# Nanobody variants against bacterial ApaG

ApaG is a small bacterial protein built mainly from beta strands. The site examined here ran across several strands and their neighbouring loops, mixing hydrophobic, polar and charged side chains.

Target sequence: MSDITTAGIRIGATAYYLQEESDPDQPRHVFGYTIVIVNNGDEPAQLISRHWVIVDGNGAREEVQGPGVVGQTPRLKPGEAFKYQSFCPLRTTWGTMEGTYQMRRDDGSIFDVKIDRFYLRREQRVD

Starting nanobody (VHH) sequence: EVQLVESGGGLVQPGGSLTLSCAASGFTISGGLMAWYRQAPGKKRELVAGIAPKGFAYYMDSVKGRFTISRDNAKNSVYLQMNSLRAEDTAVYYCAAATGNRPDDYDYWGQGTLVTVSS

Co-folded model of the target and the binder:
Amino acid sequence: MSDITTAGIRIGATAYYLQEESDPDQPRHVFGYTIVIVNNGDEPAQLISRHWVIVDGNGAREEVQGPGVVGQTPRLKPGEAFKYQSFCPLRTTWGTMEGTYQMRRDDGSIFDVKIDRFYLRREQRVD
Amino acid sequence: EVQLVESGGGLVQPGGSLTLSCAASGFTISGGLMAWYRQAPGKKRELVAGIAPKGFAYYMDSVKGRFTISRDNAKNSVYLQMNSLRAEDTAVYYCAAATGNRPDDYDYWGQGTLVTVSS
């Protein structure tokens, strides 16, 4: 779980292991994550692009860049929020995600919003 | 050639039901994340529901309990059961597929099928 604010834009991230979507023998471990974006500032902001840095339990690093998130470029007025879910497969039972969103103000100015590091972990339960 | 073809749209009264279908060709959906999006006139396209390869499904809040996404990997198809339809569900509905391991991304999109909810 992570939670950080940049220029009035709050980014919360929560992750969970999807055991039934995973194939440990390949190996392939699928993690779901939920992002909540809240504009606590006093000006509108539009999400334009994302940049993810993903590091697995072996230290292998991947970067993903692209327009929008899940096919959307939400524009958030002050007080508005946007929530989405997505998935990250790893070869290991744990890793990290972090990155930035590129946001745009109505005047065309561009700024980056930090996505603070959060962990992807397969949790073991002993019953 | 990769194609996603939606069908099942039409005119329906409030409170009614529709089932949308999306048939994929040129690739196999069994390993991919599938989703339904919609776009109402004058609005941005928004995620309605998504489904992971082995059936884990998620929904936007306004459709939870009314819509059900499902997949049939043997038929290379994904479906959206829409119940208790409301006027605000009126939109063009698009099927989308994520076949790569890229967070937050969908590689392929269909042409859309129109759903109109009106008296």
């Amino acid at each position: 779980m992570s939670d950080i604010t940049t220029a009035g834009i709050r980014i919360g991230a929560t992750a969970y292991y999807l055991q039934e979507e995973s194939d440990p023998d390949q190996p392939r471990h699928v993690f779901g994550y939920t992002i909540v974006i809240v504009n606590n500032g006093d000006e509108p902001a539009q999400l334009i692009s994302r940049h993810w840095v993903i590091v697995d339990g072996n230290g292998a690093r991947e970067e993903v860049q692209g327009p929008g998130v899940v096919g959307q470029t939400p524009r958030l007025k002050p007080g508005e929020a946007f929530k989405y879910q997505s998935f990250c497969p790893l070869r290991t039972t744990w890793g990290t995600m972090e990155g930035t969103y590129q946001m745009r103000r109505d005047d065309g100015s561009i700024f980056d919003v930090k996505i603070d590091r959060f962990y992807l972990r397969r949790e073991q339960r002993v019953d | 050639e990769v194609q996603l073809v939606e069908s099942g749209g039409g005119l329906v009264q409030p409170g009614g039901s529709l089932t949308l279908s999306c048939a994929a060709s040129g690739f196999t959906i069994s390993g991919g994340l599938m989703a339904w999006y919609r776009q109402a006139p004058g609005k941005k396209r928004e995620l309605v529901a998504g489904i992971a390869p082995k059936g884990f499904a998620y929904y936007m809040d306004s459709v939870k309990g009314r819509f059900t996404i499902s997949r049939d990997n043997a038929k290379n198809s994904v479906y959206l059961q829409m119940n208790s339809l409301r006027a605000e569900d009126t939109a063009v509905y698009y099927c989308a597929a994520a076949t790569g391991n890229r967070p937050d991304d969908y590689d392929y999109w269909g042409q859309g099928t129109l759903v109109t909810v009106s008296s």

Residues were numbered sequentially along each chain, not by an antibody scheme. Initially, the binder's CDR2 lay near target Leu18, Glu21 and Gln85, and its CDR3 near target Arg50 and Val70. All structures and outcomes came from computation, and none was measured. Each trial was compared with its parent, the best design up to that point.

## 1. A52L

With A52L in CDR2, the design was predicted to bind far better and became the parent. Alanine had touched only target Glu21, whereas leucine also reached Phe87. The larger hydrophobic side chain probably filled space beside that aromatic ring.

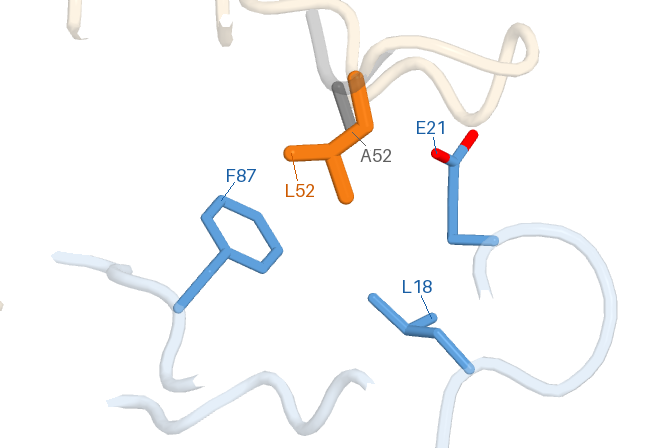
A52L with target Leu18, Glu21 and Phe87, showing the old side chain in gray, the new one in orange and target residues in blue. Here and below, any dashes link polar atoms that lie close in one sampled model; a bond that most other predictions lack is treated as absent in the text.

## 2. F56K

Computed binding went down sharply with F56K in CDR2, which was discarded. Lysine kept the contacts with target Leu18 and Glu21, including the backbone hydrogen bond to Glu21, but lost Phe87. A positive charge near the glutamate apparently could not make up for the lost hydrophobic packing.

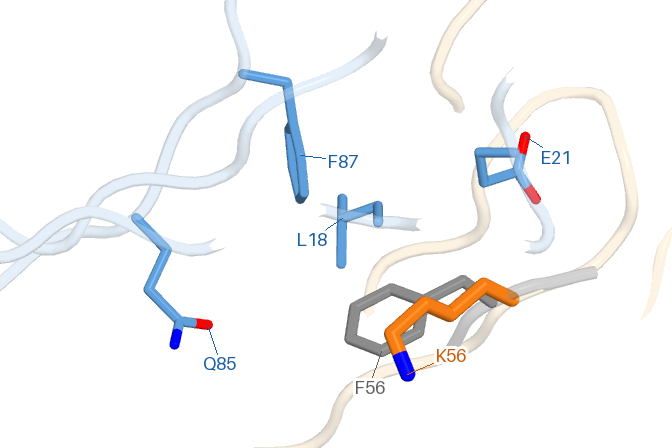
F56K with target Leu18, Glu21, Gln85 and Phe87.

## 3. P53S and Y106A

P53S in CDR2 and Y106A in CDR3 were together predicted to be harmless, but brought no gain and were not kept. Serine, like proline, only grazed target Glu21. Alanine gave up the tyrosine's contact with target Val70, which binder Tyr37 now touched, perhaps in compensation.

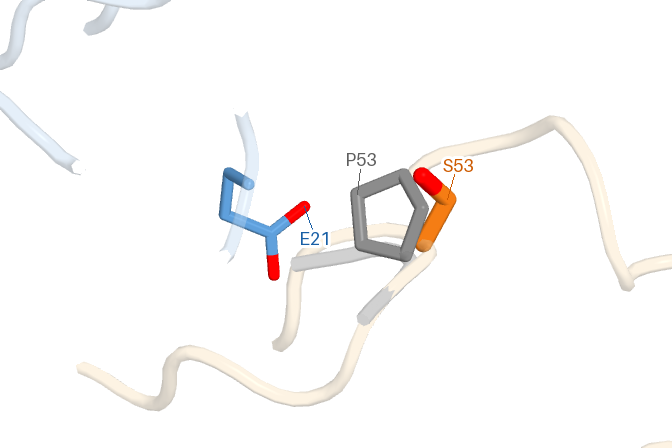
P53S beside target Glu21.

## 4. L33V, L52Y and F56V

Combining L33V in CDR1 with L52Y and F56V in CDR2 left computed binding about level, and the parent stayed. Binder Val33 still met target Phe87. Val56 lost target Leu18 and Phe87 and picked up Glu20, while binder Tyr52 added Leu18 to its Glu21 and Phe87 contacts. A ring at position 52 may have covered for the one removed at 56.

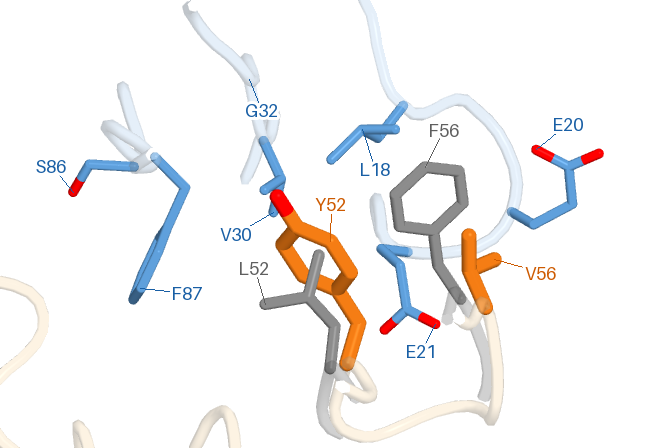
L52Y and F56V with target residues including Leu18, Glu20, Glu21 and Phe87.

## 5. Y58F and R102H

The variant carrying Y58F in CDR2 and R102H in CDR3 was a poorer predicted binder and was dropped. Phenylalanine still rested against target Gln85 and Phe87. Histidine kept target Val64 but traded arginine's hydrogen bond to the Gln65 backbone for one to Glu62. Either that exchange or the missing tyrosine hydroxyl could have been responsible.

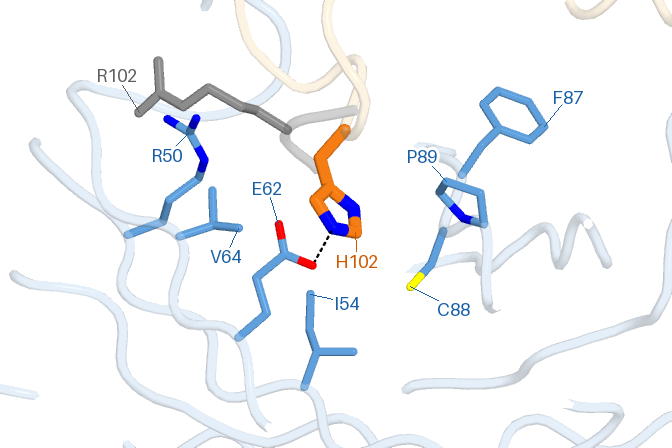
R102H with target residues including Arg50, Glu62 and Val64.

## 6. F56Y and G100L

F56Y in CDR2 with G100L in CDR3 was predicted to be helpful, and both were carried forward. Tyrosine preserved the ring's contacts with target Leu18, Glu21 and Phe87. Glycine had made no lasting contact, whereas leucine took over target Pro89 from binder Asn101. Added hydrophobic surface may have helped, though neither substitution was tested alone.

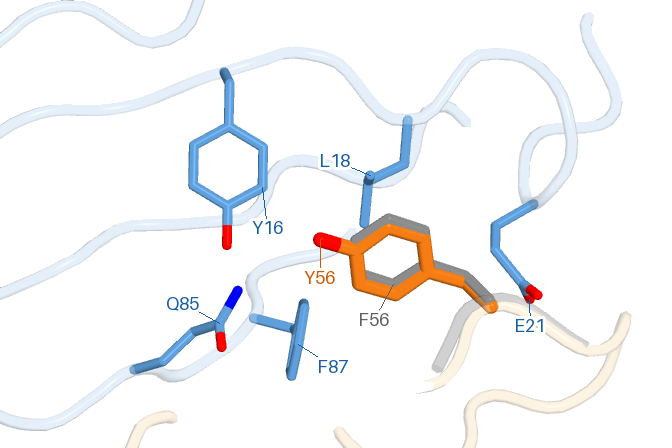
F56Y with target Tyr16, Leu18, Glu21, Gln85 and Phe87.

## 7. G32Y

G32Y in CDR1 was predicted to be neutral, so the parent was retained. Neither glycine nor tyrosine engaged the target consistently, which suggested that this position lay outside the interface. Contacts shifted elsewhere with no evident net effect.

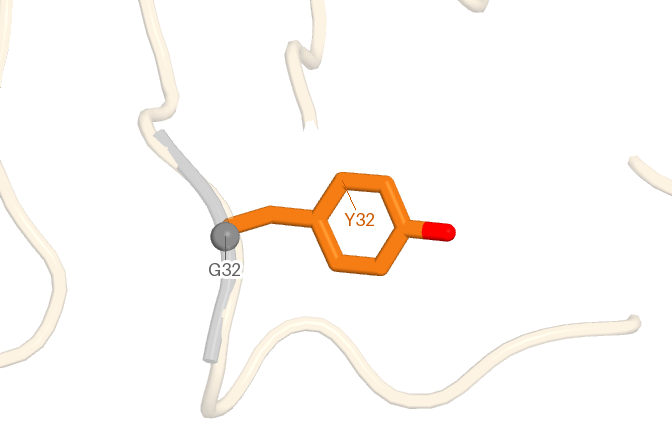
G32Y, with no target residue near enough to be drawn.

## 8. K54Q, D104W and Y106V

With K54Q in CDR2 and D104W and Y106V in CDR3, the design was expected to be a much weaker binder and was set aside. Glutamine kept the backbone hydrogen bond to target Glu21, while valine lost target Val70. Binder Asp104 had hydrogen-bonded to target Tyr33, Trp52, Tyr84, Ser86 and the Val70 backbone, but tryptophan merely leaned on Val70. Losing that polar network was the likeliest cause, although it was not isolated.

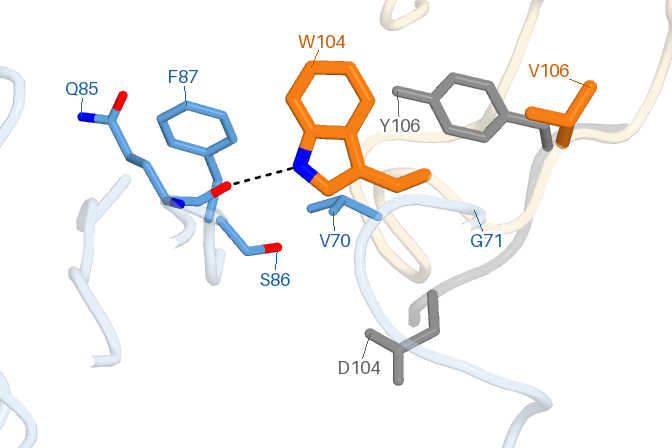
D104W and Y106V with target residues including Val70, Gly71 and Ser86, with the old binder overlaid on the new pose.

## 9. P53Y, R102K and D104L

P53Y in CDR2 plus R102K and D104L in CDR3 was predicted to be very harmful, and none was kept. Tyrosine gained target Arg28 and Val30, but lysine lost the hydrogen bond to the target Gln65 backbone. Leucine, whose side chain cannot hydrogen-bond, lost the aspartate's network and only brushed target Arg50. The pose also shifted, making the causes harder to separate.

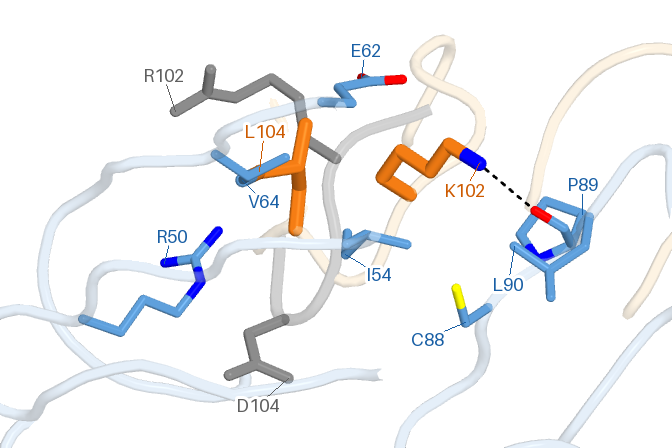
D104L and R102K with target residues including Arg50, Glu62 and Val64.

## 10. G32Y, T99D and Y106P

Computed binding went up when G32Y in CDR1 joined T99D and Y106P in CDR3, and this variant became the parent. None of the new residues held a steady target contact, and proline gave up Val70. In the binder's framework, Tyr37 gained contact with target Val70, Lys44 hydrogen-bonded to Thr73, and the Leu47 backbone replaced that of Arg45 in bonding to Gln72. The benefit may have been indirect, since contacts at the substituted positions did not explain it.

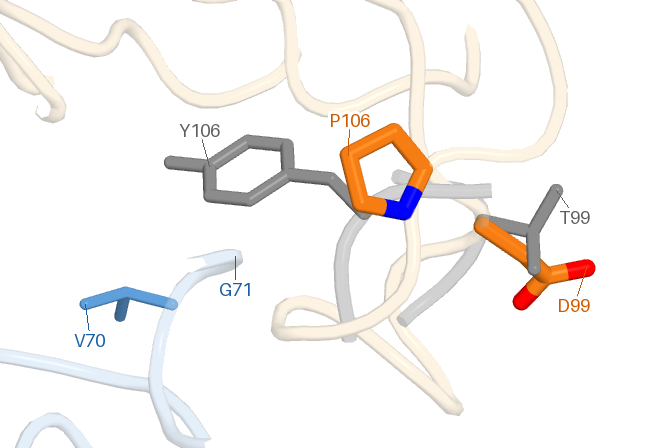
Y106P and T99D with target Val70 and Gly71.

## 11. D104H

D104H alone gave a poorer predicted binder and was rejected. In this parent, Asp104 formed a salt bridge with target Arg50 and hydrogen bonds to Ser86 and the Gly71 backbone. Histidine bonded to target Tyr33, Ser86 and the Val70 backbone, but made no salt bridge. Hydrogen bonding alone therefore seemed unable to replace a compact, negatively charged side chain.

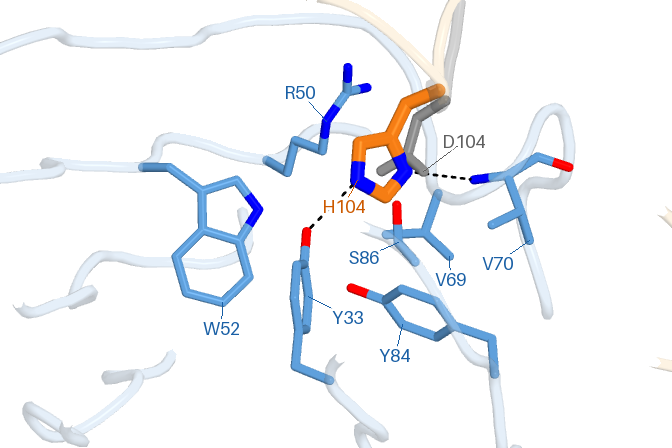
D104H with target residues including Tyr33, Arg50, Val70 and Ser86.

## 12. N101L, R102L and D104S

The CDR3 substitutions N101L, R102L and D104S lowered computed binding, leaving the parent in place. Position 101 stayed at the fringe of target Pro89. Binder Leu102 touched target Glu62 and Val64 but lost the Gln65 hydrogen bond, and serine only skimmed Arg50. The new nonpolar contacts apparently did not repay the lost salt bridge and hydrogen bonds.

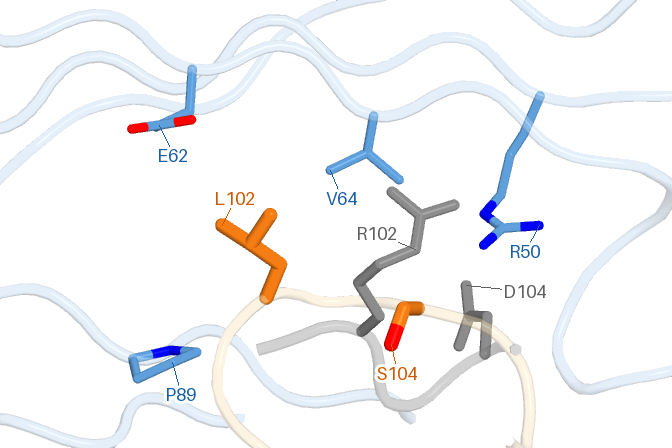
D104S and R102L with target Arg50, Glu62, Val64 and Pro89, with the old binder superposed on the new pose.

## 13. G55V

Computed binding was essentially unchanged by G55V in CDR2, and it was not adopted. Valine kept the backbone hydrogen bond to target Glu21 and added contact with Glu20. There seemed to be room for a side chain, but little to gain from a nonpolar one beside glutamates.

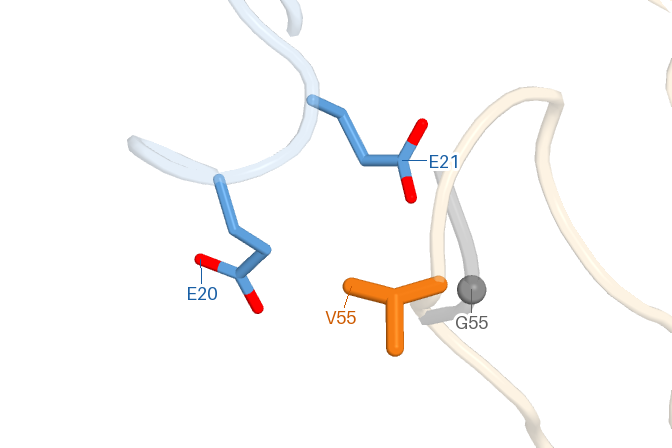
G55V beside target Glu20 and Glu21.

## 14. L52M, Y56R and Y58E

The CDR2 variant with L52M, Y56R and Y58E was predicted to bind far worse and went no further. Methionine kept leucine's contacts with target Glu21 and Phe87. Arginine and glutamate both lost Phe87, and glutamate scarcely reached target Gln85. As in trial 2, exchanging aromatic rings for charges probably uncovered hydrophobic target surface.

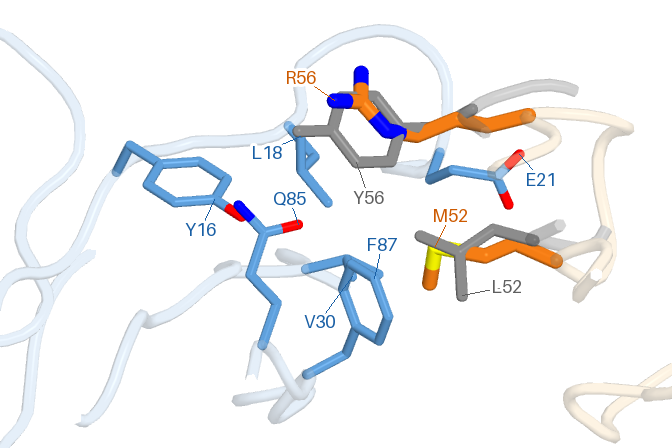
Y56R and L52M with target residues including Leu18, Glu21, Gln85 and Phe87.

## 15. Y56T, Y58N and D104S

Y56T and Y58N in CDR2, together with D104S in CDR3, made a much poorer predicted binder, and the parent stood. Threonine added a hydrogen bond to target Glu21 but lost Leu18 and Phe87. Asparagine hardly reached target Gln85 or Phe87, and serine lost the Arg50 salt bridge. Both loops gave up contacts, so the drop could not be assigned to one substitution.

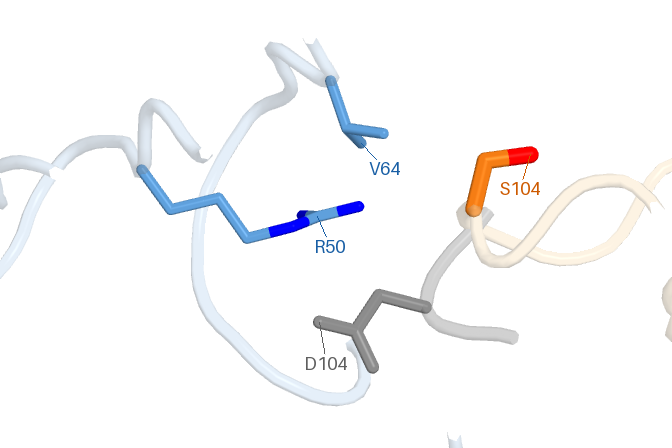
D104S with target Arg50 and Val64, with the old binder overlaid on the new pose.

## The best design and what ApaG favored

The best design came from trial 10 and carried G32Y, A52L, F56Y, T99D, G100L and Y106P. It was predicted to bind far better than the start, and its interface was modelled with confidence.

Final sequence: EVQLVESGGGLVQPGGSLTLSCAASGFTISGYLMAWYRQAPGKKRELVAGILPKGYAYYMDSVKGRFTISRDNAKNSVYLQMNSLRAEDTAVYYCAAADLNRPDDPDYWGQGTLVTVSS

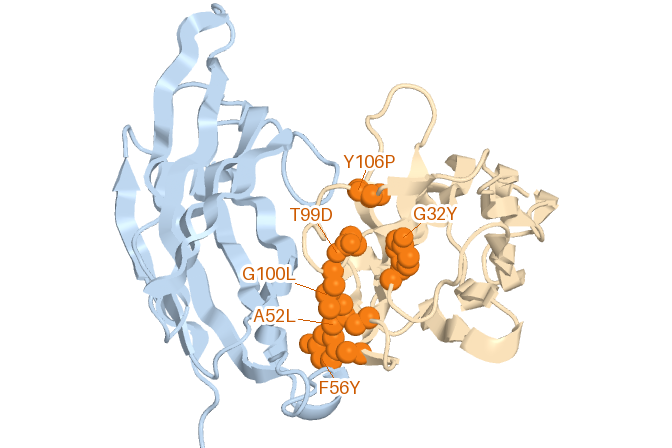
The final complex, with the target in pale blue, the binder in pale orange and side chains that differ from the start as orange spheres.

In CDR2, the predictions favored hydrophobic cover over target Phe87 and Leu18: leucine rather than alanine at binder position 52, and aromatic rings at 56 and 58, with the loop's backbone hydrogen-bonded to target Glu21. Valine at 56 was tolerated in a variant that also had tyrosine at 52.

In CDR3, they favored aspartate at 104, bonded to target Arg50 and Ser86. Binder Asp105 also paired with Arg50 but was never varied. Binder positions 32, 55 and 106 tolerated change.

The predictions argued against charged or small polar residues at 56 and 58, although 58 was changed only in combinations. They also argued against replacing Asp104, since every variant without it was a poorer predicted binder.